# Mutating a minibinder against CFA/I fimbrial subunit B

The target is CFA/I fimbrial subunit B from Enterobacteriaceae: MKFKKTIGAMALTTMFVAVSASAVEKNITVTASVDPVIDLLQADGNALPSAVKLAYSPASKTFESYRVMTQVHTNDATKKVIVKLADTPQLTDVLNSTVQMPISVSWGGQVLSTTAKEFEAAALGYSASGVNGVSSSQELVISAAPKTAGTAPTAGNYSGVVSLVMTLGS

The starting minibinder is: GDFDYEEEDKDGILSVAYEKDEDGNVVSVHFLYIKKDENGNPIGSSPIPFWIDPDEKVTPDELEDYFDFDEIKEELKKL

In silico complex, binder last:
Amino acid sequence: MKFKKTIGAMALTTMFVAVSASAVEKNITVTASVDPVIDLLQADGNALPSAVKLAYSPASKTFESYRVMTQVHTNDATKKVIVKLADTPQLTDVLNSTVQMPISVSWGGQVLSTTAKEFEAAALGYSASGVNGVSSSQELVISAAPKTAGTAPTAGNYSGVVSLVMTLGS
Amino acid sequence: GDFDYEEEDKDGILSVAYEKDEDGNVVSVHFLYIKKDENGNPIGSSPIPFWIDPDEKVTPDELEDYFDFDEIKEELKKL
């Protein structure tokens, strides 16, 4: 047997391609729909990127996560913040919509889903005076994994959307 | 909402969230390991998602039997 070791599904000598992980591009949408106002920015004050790329490692069969420190900006720092995803995100091969991989999103140390999560104002650590606030830094992390654990994903270019929804509560 | 299971050890906290279909079968699971430094402060975390075929009829109570949580923690510590 030419190969006695299986690394996930793929342990091929140099027949390994430099299997480039699919380039992925995603849009992150932050919506504010109430009075008072809420927005989510990078900790440096810039808007969140409209696209990110998760680099794939063939050796580990994993994707590098996208990470960014963020802060909530609001004109009512006494309210809780309600966070959810508008839809369950996933990567989909741009040429074959049946080839898909899961995405996971966390913010503030919590996994996000279509079920809303509440963050109390005290937990957000607002540092501004009065009712205006800039929260402490909260990490946004976006990860992906092969559809089947331990199995290399089908080669291709993948795309997906993370639609993050943030609103003020009571 | 989602089940929020946590298991703490000396190096960090494993958090598990999941989604169910209308029949109560788990269809996706998200693991998050929050690493802590020597002072107990969080120093990094990454979620990792898994899908479960709903035909396997895995309920939330079965997740600890369906997945090897210790193996997943060890993989997440590398991230």

All structures and outcomes here are computed, so every statement about binding is a prediction rather than a measurement.

Trial 1. The mutations G1E, L32D and P47M are made together. Binder Gly1 grazes target Thr115, Leu32 packs against target Ser106 and Gly109 to Val111, and Pro47 rests on target Ser104, Ser106 and Val141, with a backbone hydrogen bond to Ser143. The variant ranks lower and is dropped. It has no reliable pose. Burying a charge at position 32 could be costly, but the three effects cannot be separated.

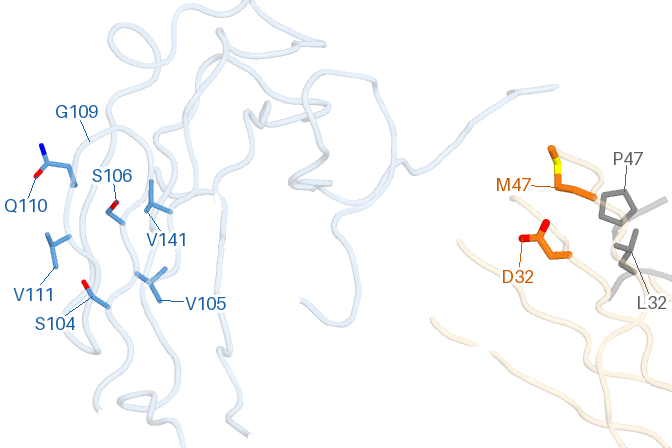
P47M and L32D beside target Ser104, Ser106, Val111 and Val141, with old side chains gray, new ones orange and target residues blue. Only one of the repeated predictions is pictured each time, with dashes for its possible hydrogen bonds; the text counts only contacts that most of the models share.

Trial 2. W51N replaces a binder tryptophan that lies against target Gln90, Gln100, Met101, Pro102 and Lys147. The result is a predicted loss, and the starting design remains the parent sequence. The complex cannot be modelled with confidence, probably because a small polar amide cannot cover the surface that the indole ring does.

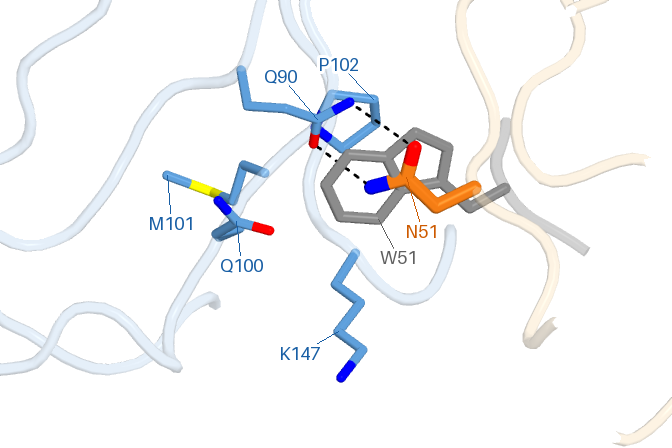
W51N with target Gln90, Gln100, Met101, Pro102 and Lys147.

Trial 3. L79Q alters the binder's last residue, which has no consistent contact with the target. The modelled interaction gets stronger, and this variant becomes the parent sequence. Gln79 only brushes target Arg67. Elsewhere, binder Asp4 gains a salt bridge to target Lys117, Ser46 hydrogen-bonds to target Ser65, and the backbone bond to Arg67 passes from binder Ser45 to Gly44. The benefit may therefore be indirect.

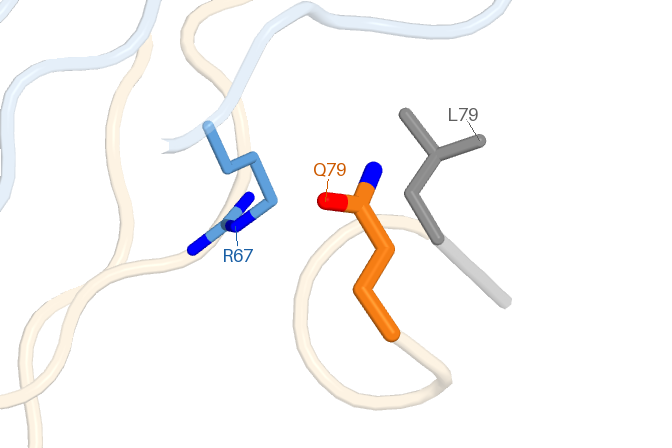
L79Q with target Arg67.

Trial 4. S28I changes a serine in the binder's third strand that makes no lasting target contact. The ranking is essentially unchanged, so the parent sequence stays. Ile28 just reaches target Pro102 and Ile103, while binder Glu19 picks up target Thr88 and Ser113. These additions seem too peripheral to matter.

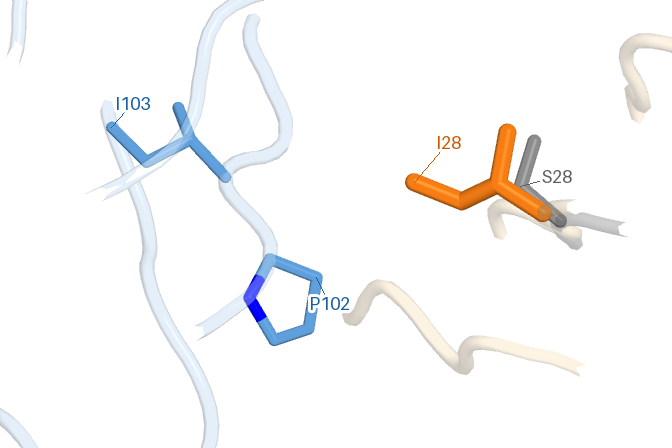
S28I with target Pro102 and Ile103.

Trial 5. G1S, G44D and P47I are combined. Binder Gly1 skims target Thr115, Gly44 bonds through its backbone to target Arg67, and Pro47 sits on target Ser104, Ser106, Val141 and Ser143. A large predicted gain follows, and all three enter the parent sequence. Ile47 extends the packing to target Val105 and Ile142 and makes a backbone hydrogen bond to Ser65. Asp44 packs against Arg67, Ser1 has no regular contact, and binder Ser45 gains backbone bonds to target Arg67 and Glu139. Isoleucine suits a strand and restores the backbone NH that proline lacks, a plausible explanation, although its contribution is not isolated.

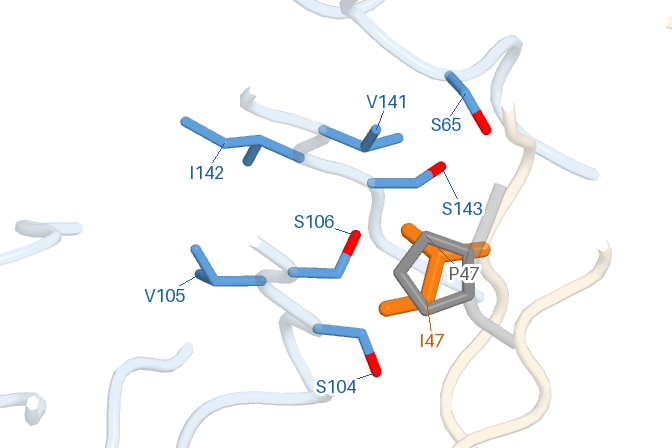
P47I with target Ser65, Ser104 to Ser106 and Val141 to Ser143.

Trial 6. Q79R replaces the binder's terminal glutamine, which in the current parent sequence hydrogen-bonds to target Ser65. The variant ranks about level and is not kept. Arg79 lies against target Thr62 instead. Binder Ile47 loses target Ser65 and Val105 but reaches Val111, and binder Ser1 bonds to target Thr115. The exchanges appear to balance, suggesting that glutamine's hydrogen bonds are replaceable.

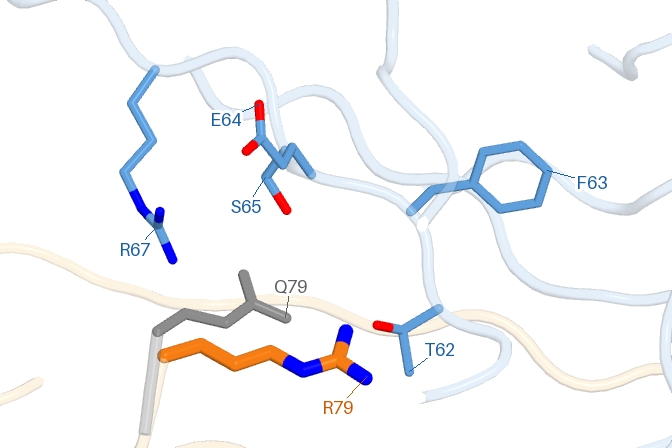
Q79R with target Thr62 to Ser65 and Arg67.

Trial 7. D4K, L32N and S45T come next. Binder Asp4 forms the salt bridge with target Lys117, Leu32 covers target Ser106, Gly109 and Val111, and Ser45 hydrogen-bonds to target Arg67 and Glu139. The modelled interaction gets much weaker, and the set is discarded. No dependable pose emerges. Placing lysine opposite lysine and making position 32 polar are both plausible causes, and the threonine may also contribute.

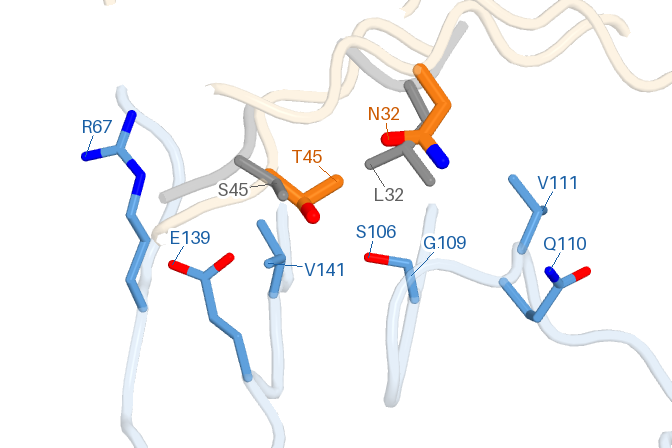
L32N and S45T, superimposed on the parent sequence's pose, near target Arg67, Ser106, Val111 and Glu139.

Trial 8. L14F enlarges a residue in the binder's second strand that has no persistent contact with the target. This variant ranks far lower and is set aside. Its placement on the target is uncertain, and the contacts do not explain the loss. The bulkier ring might disturb the binder's own packing.

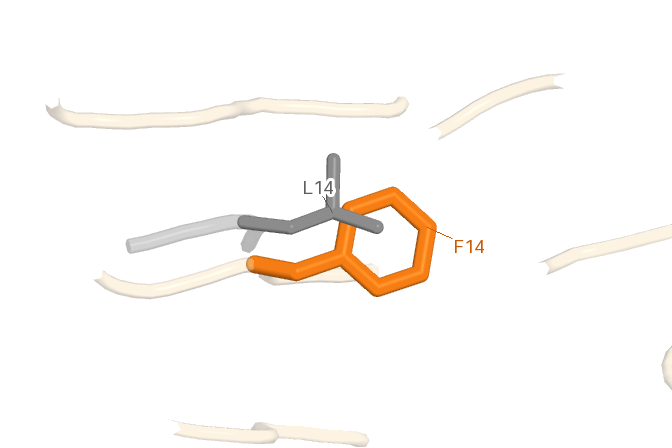
L14F, with no target residue near enough to be drawn.

Trial 9. I34R, S46T and F50Y are introduced together. Binder Ile34 touches target Gly109, Ser46 hydrogen-bonds to target Arg67, and Phe50 leans on target Ala149. The outcome is a predicted loss, leaving the parent sequence as it was. Arg34 adds a hydrogen bond to the Gly109 backbone and Tyr50 retains Ala149, but Thr46 only grazes target Ser65, Arg67 and Val141. Binder Asp44 gains a backbone bond to target Glu139 while coming close to its negative charge. That repulsion and the missing Arg67 bond may outweigh the additions.

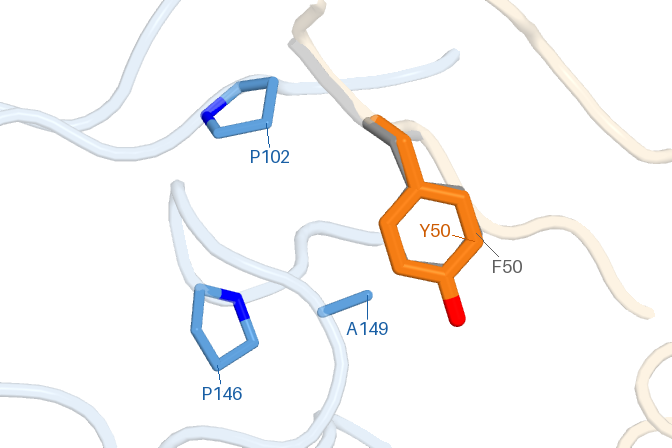
F50Y with target Pro102, Pro146 and Ala149.

Trial 10. I34T, S46D and Q79L alter binder residues that contact target Gly109, Arg67 and Ser65, respectively. The variant ranks lower and is not carried forward. Thr34 no longer holds Gly109, Asp46 bonds to Ser65 instead of Arg67, and Leu79 makes a backbone bond to Arg67. Binder Ile47 also gives up target Ser65, Val105 and Ser106 while gaining Val111 and a bond to Ser143. Thinner packing may be responsible, but no single mutation can be blamed.

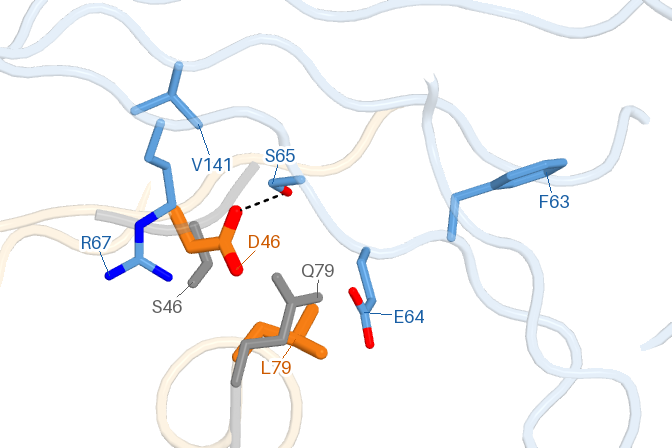
Q79L and S46D with target Phe63 to Ser65, Arg67 and Val141.

Trial 11. W51F puts a smaller aromatic ring in place of the binder tryptophan that spans target Gln90, Gln100 to Pro102 and Lys147. The predicted loss is large, and tryptophan stays. Phe51 preserves the other contacts but not Lys147, and binder Ile47 slips from target Ser65 and Val105. Taken with trial 2, this suggests that the site needs the full breadth of the indole and that aromatic character alone is insufficient.

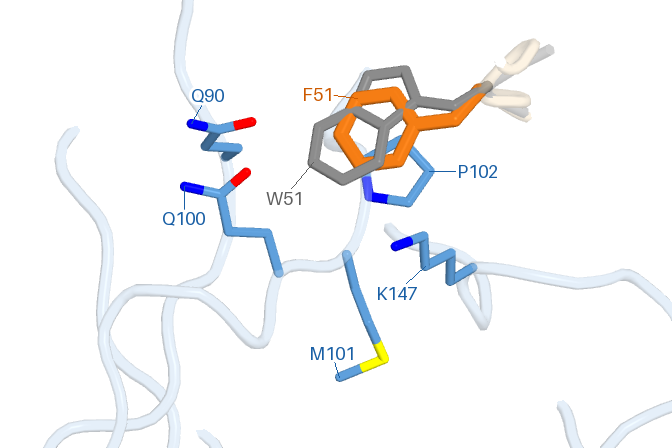
W51F with target Gln90, Gln100 to Pro102 and Lys147.

Trial 12. E19R, I47A and E75D are tested as a set. Binder Glu19 and Glu75 lightly touch target Ser113 and Ser60, respectively, whereas Ile47 packs across target Ser104 to Ser106 and Val141 to Ser143. The modelled interaction weakens sharply, and the parent sequence is retained. No convincing pose is found. Alanine's methyl group could hardly fill the space isoleucine occupies, making I47A the likeliest cause, though not a proven one.

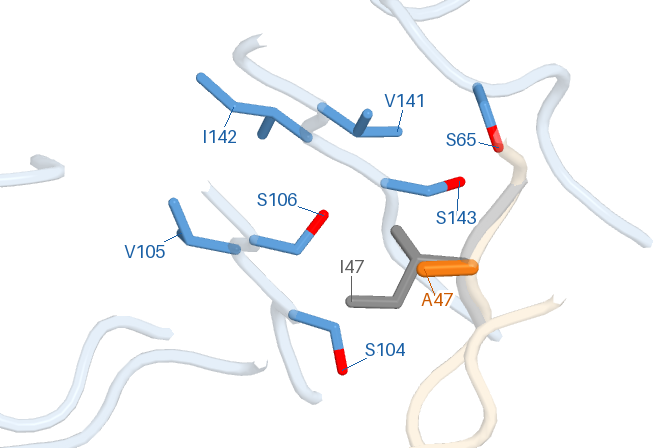
I47A, superimposed on the parent sequence's pose, with target Ser65, Ser104 to Ser106 and Val141 to Ser143.

Trial 13. S28I returns, now with E75L. Binder Ser28 has no regular target partner, and Glu75, in the second helix, grazes target Ser60. The variant ranks higher, and both mutations join the parent sequence. Leu75 packs against target Thr62, plausibly a good nonpolar match for the threonine's methyl group, while Ile28 again only brushes target Pro102 and Ile103. The neutral trial 4 points toward E75L as the source of the gain, although that trial used an earlier parent sequence.

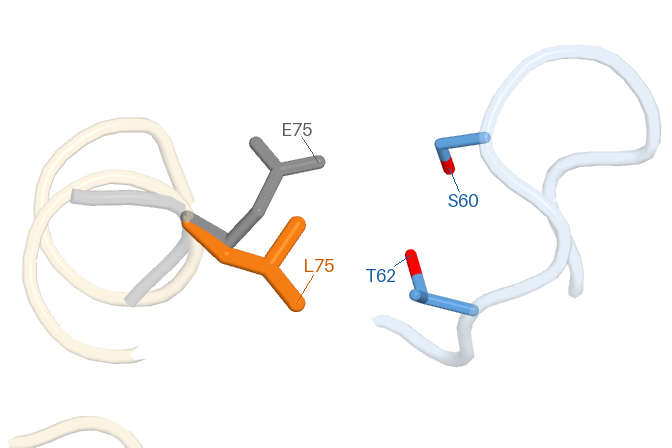
E75L with target Ser60 and Thr62.

Trial 14. L32N, P49L and W51L are made together. Binder Leu32 covers target Ser106, Gly109 and Val111, Pro49 nestles against target Pro102 to Ser104, Ala144 and Ala145, and Trp51 occupies the adjoining patch that includes Met101 and Lys147. A large predicted loss rules the set out. The model yields no trustworthy pose. Shrinking Trp51 fits the earlier losses there, but the other mutations may also disrupt packing.

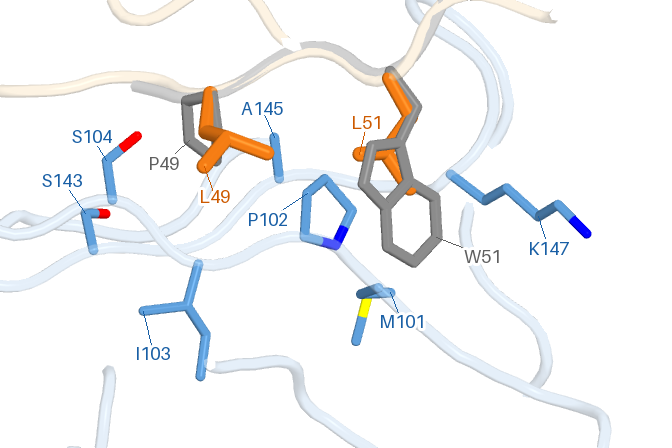
W51L and P49L, superimposed on the parent sequence's pose, with target Met101 to Ser104, Ala145 and Lys147.

Trial 15. H30M replaces a binder histidine that hydrogen-bonds to target Ser104 and packs against both Ser104 and Val111. The variant ranks much lower and is not adopted. Met30 keeps the packing but lacks the hydrogen bond, and binder Ile47 loses target Ser65 and Ile142. The imidazole probably matters because it gives the serine hydroxyl a polar partner, a role methionine fills poorly.

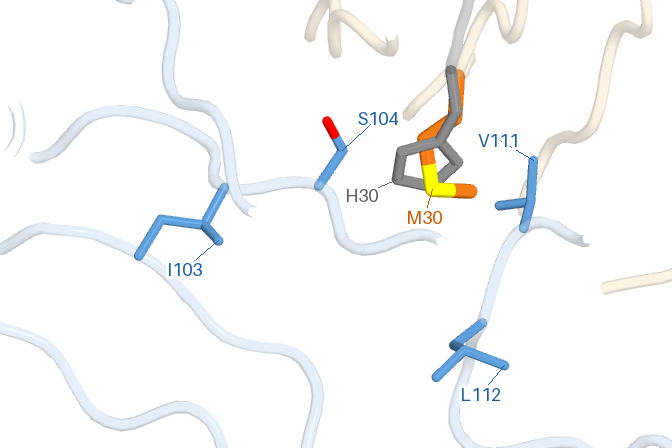
H30M with target Ile103, Ser104, Val111 and Leu112.

The best design is that of trial 13, which carries G1S, S28I, G44D, P47I, E75L and L79Q and ranks far above the start, with a confidently predicted interface: SDFDYEEEDKDGILSVAYEKDEDGNVVIVHFLYIKKDENGNPIDSSIIPFWIDPDEKVTPDELEDYFDFDEIKELLKKQ

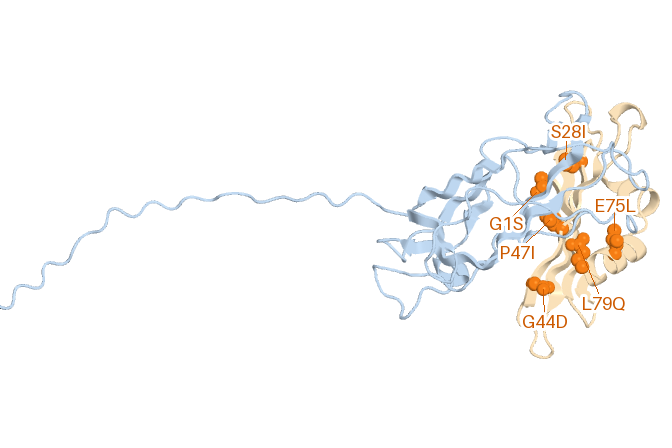
The final complex, with the target pale blue, the binder pale orange and side chains that differ from the start shown as orange spheres.

The predictions favor a binder whose fourth strand carries most of the interface. They favor a branched hydrophobic residue at binder position 47, against target Ser104 to Ser106 and Val141 to Ser143, with Pro49 beside target Pro102 and Ala145. The clearest single-mutation evidence supports a broad tryptophan at 51, reaching from target Gln90 to Lys147, and a hydrogen-bonding histidine at 30, facing target Ser104.

Evidence from combined mutations is less certain, but favors leucine at binder position 32 over target Val111, small polar residues at 45 and 46 near target Arg67, an acid at 4 opposite target Lys117, and leucine at 75 on target Thr62. At position 79, glutamine ranks above leucine, and arginine does about as well as glutamine. The changes to avoid, by these predictions, are smaller side chains at 47 or 51, polar ones at 32, loss of the hydrogen bond at 30, and phenylalanine at 14, even though that position lies away from the target.